Designing a minibinder against a DUF86 domain-containing protein

The target is a DUF86 domain-containing protein from Desulfobacterales.

Target sequence: MQKELDELNKATDVLTYSYTKCAKIGVSADLSEEELESFEALTGRFARLSDIIIQKVFRYFDVLDLENSGTVRDRINRAEKKGIIESAEDFIHIRLLRNEIAHEYKSDTIYSIFESVLELTPPLLNSVEKIISYSERYLK

Starting binder sequence: GMSFRELRRRLRRVGLYRAYHRLFARAYNVGSVTEEKVYRAMRAASPGLDVSEEELREIVAAIYAQHAAFVRARRRLRRLS

This is the structural model for those sequences.
Amino acid sequence: MQKELDELNKATDVLTYSYTKCAKIGVSADLSEEELESFEALTGRFARLSDIIIQKVFRYFDVLDLENSGTVRDRINRAEKKGIIESAEDFIHIRLLRNEIAHEYKSDTIYSIFESVLELTPPLLNSVEKIISYSERYLK
Amino acid sequence: GMSFRELRRRLRRVGLYRAYHRLFARAYNVGSVTEEKVYRAMRAASPGLDVSEEELREIVAAIYAQHAAFVRARRRLRRLS
Repeated sequence: MQKELDELNKATDVLTYSYTKCAKIGVSADLSEEELESFEALTGRFARLSDIIIQKVFRYFDVLDLENSGTVRDRINRAEKKGIIESAEDFIHIRLLRNEIAHEYKSDTIYSIFESVLELTPPLLNSVEKIISYSERYLK
Repeated sequence: GMSFRELRRRLRRVGLYRAYHRLFARAYNVGSVTEEKVYRAMRAASPGLDVSEEELREIVAAIYAQHAAFVRARRRLRRLS
């Protein structure tokens, strides 16, 4: 758990920085080379935090809750039922975006990916609060 | 409270979607944001938009609640790390 919390803290900090910068810029057809680099960092940091949360933290909670079976979609649905996330639908989109980022945007235009990452960063970041609150049940 | 999906729908309908993201760009790195500051930012972005005072206050309350929860989580996570 402590290793996951350390990774979560670092990934949240760097994503928050990139989100702050890119939300001011906004997505347009006229992004400069420097602005494109900032958005690429945002997508990488989004994908990293998404993986820490879904692939490590939620999986670890499922193991501790004796519920570790099924697919990633089942894991996300369980997280919603636990109150760790407010919307499984948003997190399924977060996972799909993570896959698009890992596959170098093969299915969508790069600008569509940037816009979707900006849209879904707030709910991704919000899950950090709920993860911390939920994790407290295991410390007693 | 208002979900992120509902908040996004309302923000897009009334034309405050970009203003919302710019607010969080500033607020996420600042330790303290008040509901009044959120209101002033959203009010300043709303001239010419079809949004009632009541709906604006609901949007502002939701934005503030999300921000406050995140700031508390970040402070707590830093103490645990």

Every structure and outcome described here comes from computational prediction, not from measurement.

Step 1. Arg12 to Lys, in the binder's first helix, has a neutral influence on predicted binding. Arginine forms a salt bridge with the target's Glu119, and lysine does the same, so either positive side chain appears to serve. The starting sequence remains the working design.

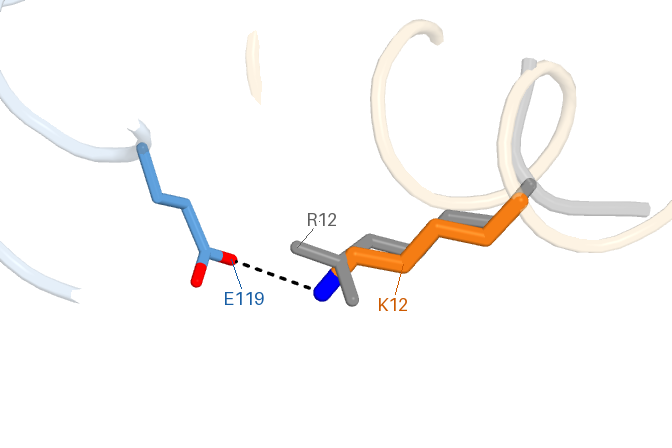
Arg12 to Lys beside Glu119, with the old side chain in gray, the new one in orange and the target in blue. These views use one predicted model apiece and draw its polar contacts as dashes; the text follows the consensus of the predictions, so the two can differ.

Step 2. When Arg8 to Leu is put into the binder, predicted affinity falls. In the first helix, Arg8 forms salt bridges with the target's Asp90 and Glu119 and rests against the latter. The variant cannot be placed reliably on the target, plausibly because leucine offers this acidic patch no charge. Arg8 stays.

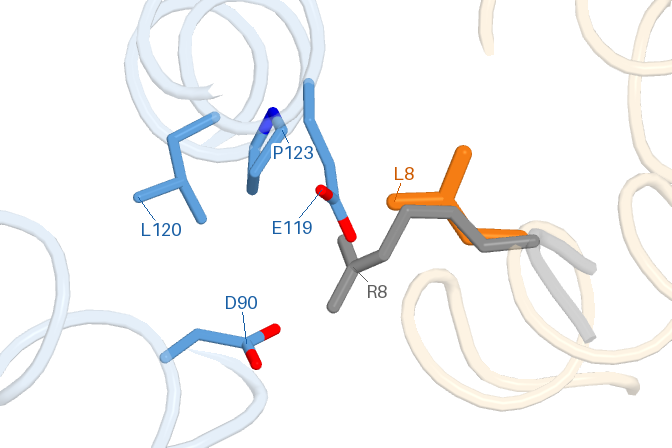
Arg8 to Leu, with target residues Asp90, Glu119, Leu120 and Pro123.

Step 3. What Ala73 to Gly produces is tighter predicted binding. Alanine, in the fourth helix, lies against the target's Glu129, whereas glycine only grazes Val128, Glu129 and Ile132. Glycine usually destabilizes a helix, but here losing the methyl group may let the two surfaces settle together. This variant becomes the working design.

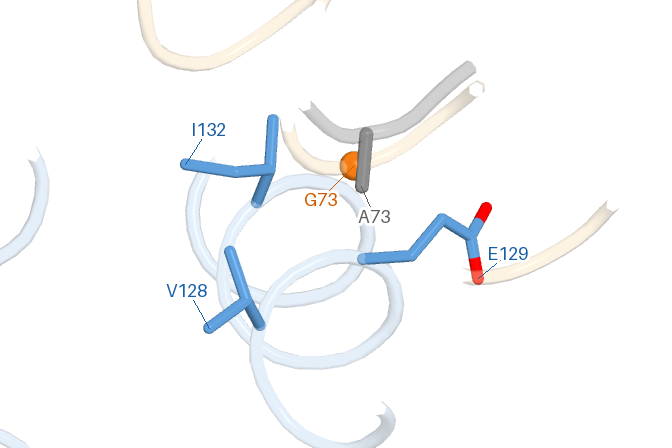
Ala73 to Gly, with target residues Val128, Glu129 and Ile132.

Step 4. Arg12 to Lys, now made alongside Gly73, keeps predicted affinity about the same. The salt bridge to the target's Glu119 again survives. Elsewhere, the binder's His21 gains contact with the target's Tyr19, while its Phe4 ceases to lean on Glu86. The working design retains arginine.

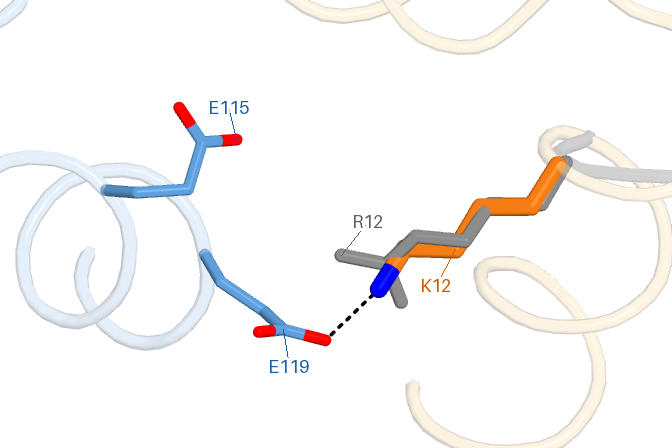
Arg12 to Lys, with target residues Glu115 and Glu119.

Step 5. The Arg12 to Val variant is predicted to bind less strongly than the working design. Short, uncharged valine gives up the salt bridge to Glu119 and finds no lasting contact with the target. The binder's Phe4 also loses its packing against Glu86, but that happens harmlessly with lysine, so the missing charge is the likelier cause. Valine is rejected.

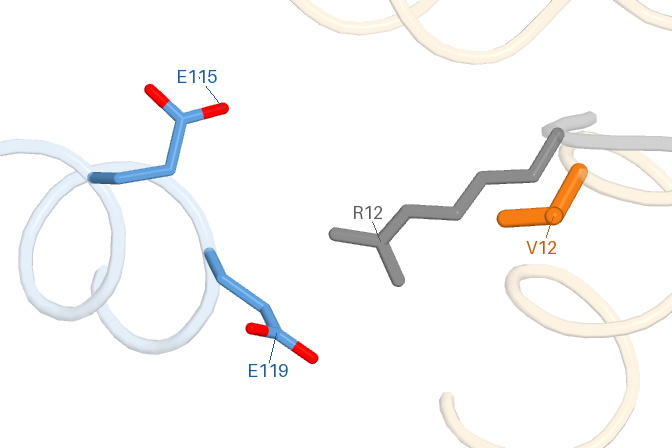
Arg12 to Val, with target residues Glu115 and Glu119.

Step 6. Introduce Ser81 to Asn and the result is a decline in predicted binding. Serine, the binder's last residue, sits against the target's Asn9. Asparagine instead hydrogen-bonds to Gln2 and touches Asp6. The new contacts apparently do not repay the loss of the old one, and serine stays.

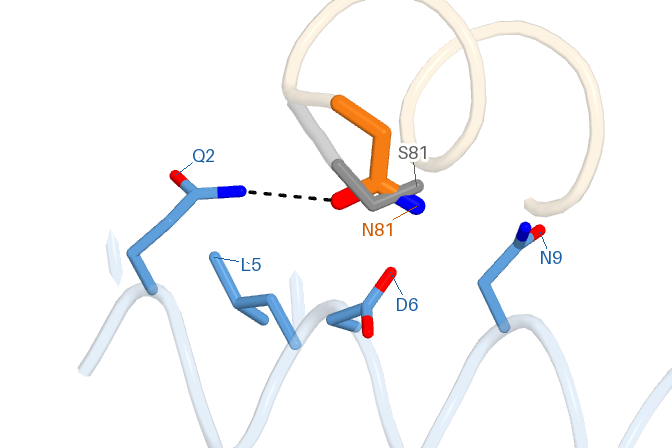
Ser81 to Asn, with target residues Gln2, Leu5, Asp6 and Asn9.

Step 7. Asn29 to Phe, in the second helix, disfavors binding in the model. Asparagine touches the target's Thr20, and the ring extends this contact to Thr16 and Tyr19. However, the binder's Arg26 now lies near the target's Lys24, and repulsion between these positive charges may outweigh the added packing. Asn29 is kept.

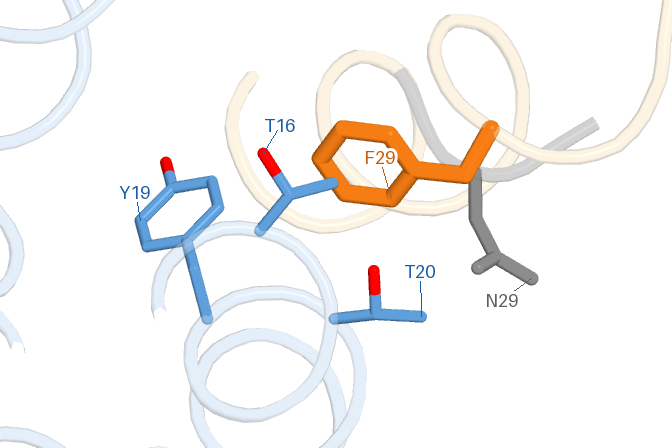
Asn29 to Phe, with target residues Thr16, Tyr19 and Thr20.

Step 8. With Ser81 to Gln in the binder, predicted affinity drops. Where serine meets the target's Asn9, the glutamine variant yields no dependable bound structure to inspect. Both larger amides fare worse, which suggests that this terminal position suits a small side chain. The working design is unchanged.

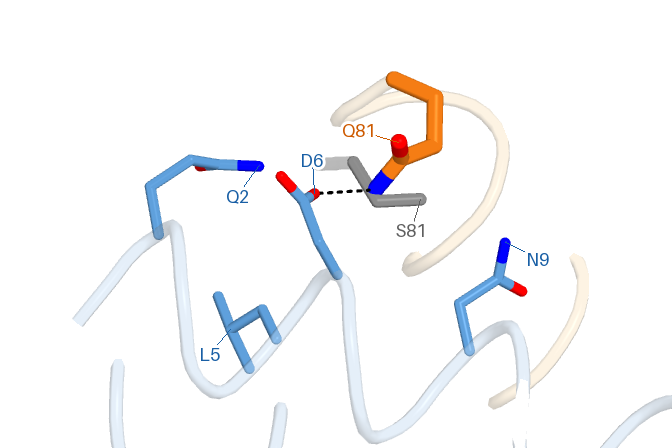
Ser81 to Gln, with target residues Gln2, Leu5, Asp6 and Asn9.

Step 9. Phe70 to Arg produces much weaker predicted binding. The phenylalanine ring, on the fourth helix, covers the target's Thr12 and Leu125. With arginine, the binder's placement becomes uncertain. A charged group is probably a poor replacement on this largely nonpolar surface, and Phe70 stays.

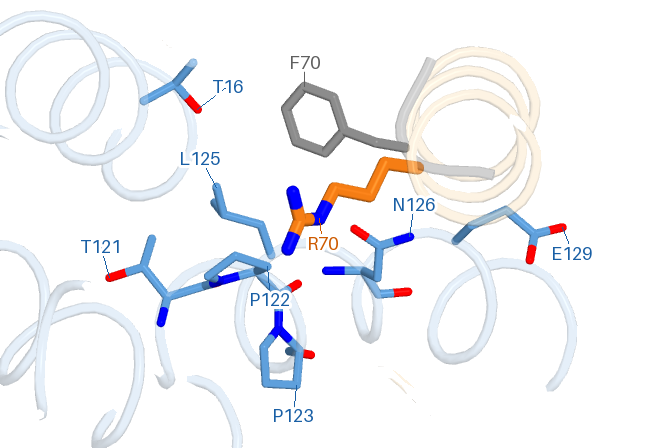
Phe70 to Arg, overlaid on the earlier design's pose, with target residues including Thr16, Leu125, Asn126 and Glu129.

Step 10. Leu77 to Asn sharply lowers predicted affinity. Leucine, further along the fourth helix, nestles among the target's Leu5, Leu8, Asn9 and Ile132. No trustworthy complex emerges with asparagine, whose polar amide would be costly to bury among mostly hydrophobic neighbors. The substitution is discarded.

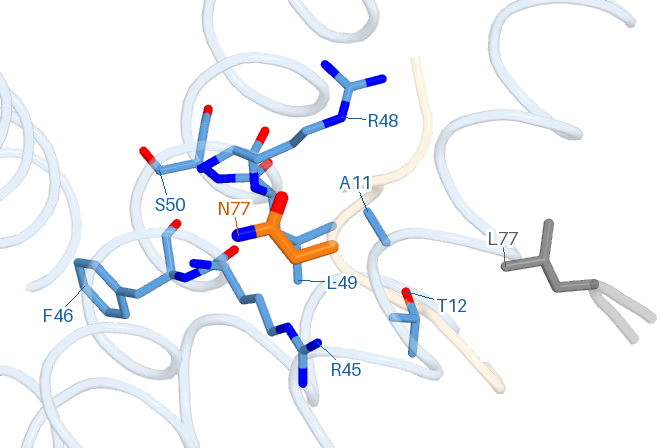
Leu77 to Asn, overlaid on the earlier design's pose, with target residues including Ala11, Thr12, Arg45 and Phe46.

Step 11. The Arg22 to Asn variant is expected to bind about as strongly as the working design. Both side chains, on the second helix, merely brush the target's Ala23 and Lys24, so little seems to depend on length or charge here. Arginine remains.

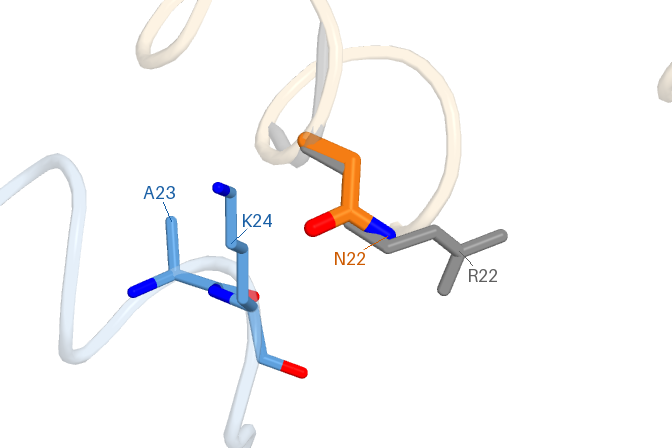
Arg22 to Asn, with target residues Ala23 and Lys24.

Step 12. Introduce Arg18 to Lys and there is no appreciable shift in predicted binding. Arginine, also on the second helix, just reaches Gly26 in a target loop, while lysine makes no persistent contact. The binder's Arg74 also stops resting on the target's Thr12. Neither contact seems essential, and the working design stands.

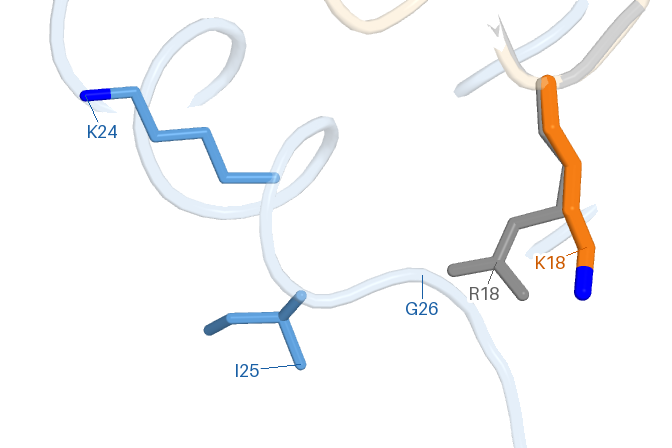
Arg18 to Lys, with target residues Lys24, Ile25 and Gly26.

Step 13. Arg8 to Leu, Phe70 to Tyr and Gly73 to Asn together strongly disfavor binding in the model, which gives no reliable arrangement for the pair. The set removes the salt bridges to the target's Asp90 and Glu119, adds a hydroxyl to the ring that covers Leu125, and adds bulk near Val128, Glu129 and Ile132. Leu8 is already unfavorable alone in step 2, but the loss cannot be apportioned among the substitutions. None is kept.

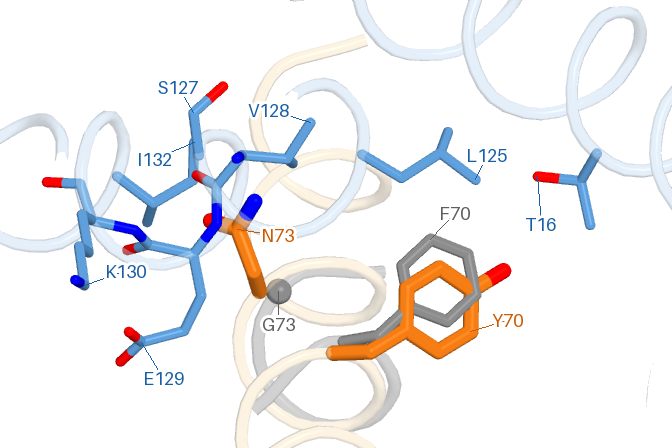
Phe70 to Tyr and Gly73 to Asn, overlaid on the earlier design's pose, with target residues including Thr16, Leu125, Val128, Glu129 and Ile132.

Step 14. When Leu49 to Ser is put into the binder, predicted affinity rises. This position lies in a loop, and neither residue makes sustained contact with the target, so direct contacts do not explain the gain. The binder's Arg22 acquires a hydrogen bond to the backbone of the target's Lys24, perhaps reflecting a small shift in fit. Ser49 joins Gly73 in the working design.

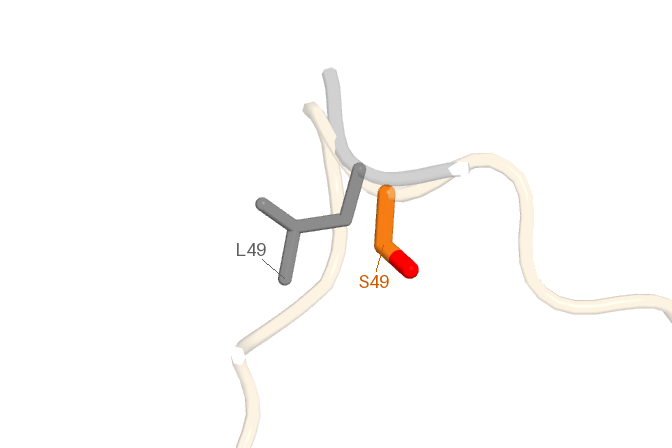
Leu49 to Ser, with no target residue close enough to be drawn.

Step 15. What Gly73 to Leu produces is far weaker predicted binding. Glycine lies just within reach of the target's Val128, Glu129 and Ile132, and with leucine the binder has no well-defined position. Since even alanine does less well than glycine, crowding is the likely explanation. Gly73 stays.

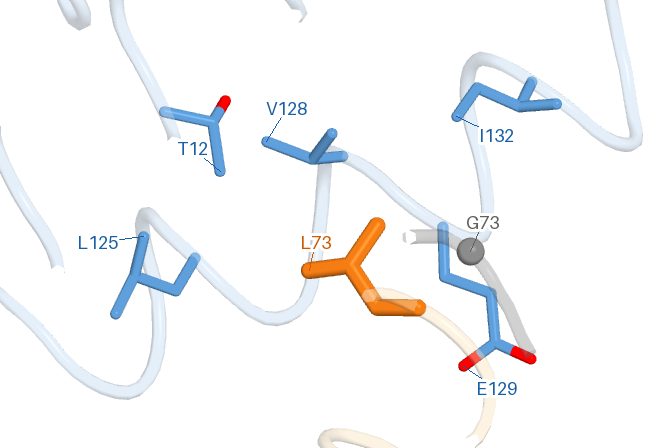
Gly73 to Leu, with target residues Thr12, Leu125, Val128, Glu129 and Ile132.

Step 16. Tyr17 to Ile, His21 to Phe and Val30 to Asp together raise predicted affinity greatly. On the second helix, Tyr17 skims the target's Glu115 and Glu119, whereas isoleucine has no regular contact. Neither valine nor aspartate at loop position 30 engages the target. His21 hydrogen-bonds to the target's Tyr19 and lies against Glu119 and Pro122; phenylalanine gives up that bond and rests on Leu118 and Glu119.

Nearby, the binder's Tyr20 gains contact with Pro122 and its Phe24 with Leu125, while Arg8 loses its salt bridge to Glu119 and Arg22 its hydrogen bond to Lys24. Better hydrophobic packing along the second helix may outweigh these polar losses, although no single substitution can be credited. All three are kept.

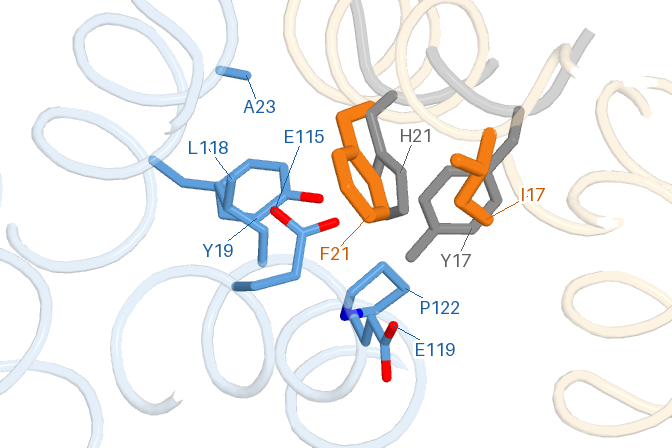
His21 to Phe and Tyr17 to Ile, with target residues Tyr19, Ala23, Glu115, Leu118, Glu119 and Pro122.

The best design overall carries Tyr17 to Ile, His21 to Phe, Val30 to Asp, Leu49 to Ser and Ala73 to Gly. It is predicted to bind far better than the starting design, and its interface is modelled with confidence.

Final binder sequence: GMSFRELRRRLRRVGLIRAYFRLFARAYNDGSVTEEKVYRAMRAASPGSDVSEEELREIVAAIYAQHAAFVRGRRRLRRLS

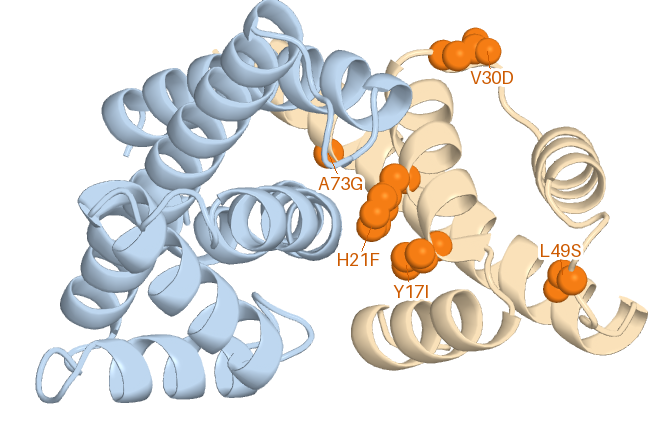
The final complex, with the target in pale blue, the binder in pale orange and side chains that differ from the start as orange spheres.

For this target, the predictions favor a hydrophobic center bordered by positive charge. On the binder's fourth helix, they favor Phe70 over the target's Leu125, Leu77 among Leu5, Leu8 and Ile132, and glycine at position 73. On the second helix, Tyr20, Phe21 and Phe24 cover the target surface formed by Tyr19, Leu118, Pro122 and Leu125, while Phe4 of the first helix meets Pro122 and Pro123, though none of these is tested alone.

At the edges, the predictions favor Arg8 facing the target's Asp90 and either arginine or lysine at position 12 facing Glu119. The untested binder arginines 5, 72 and 76 pair with Glu89, Glu129 and Glu136, respectively, and arginines 74 and 78 with Asp13. Small, polar Asn29 and Ser81 suit the target's Thr20 and Asn9, and binder positions 18 and 22 tolerate the changes tried. The changes to avoid, in the model, are nonpolar replacements at binder positions 8 and 12, a charge at 70, a polar group at 77, and added bulk at 29, 73 or 81.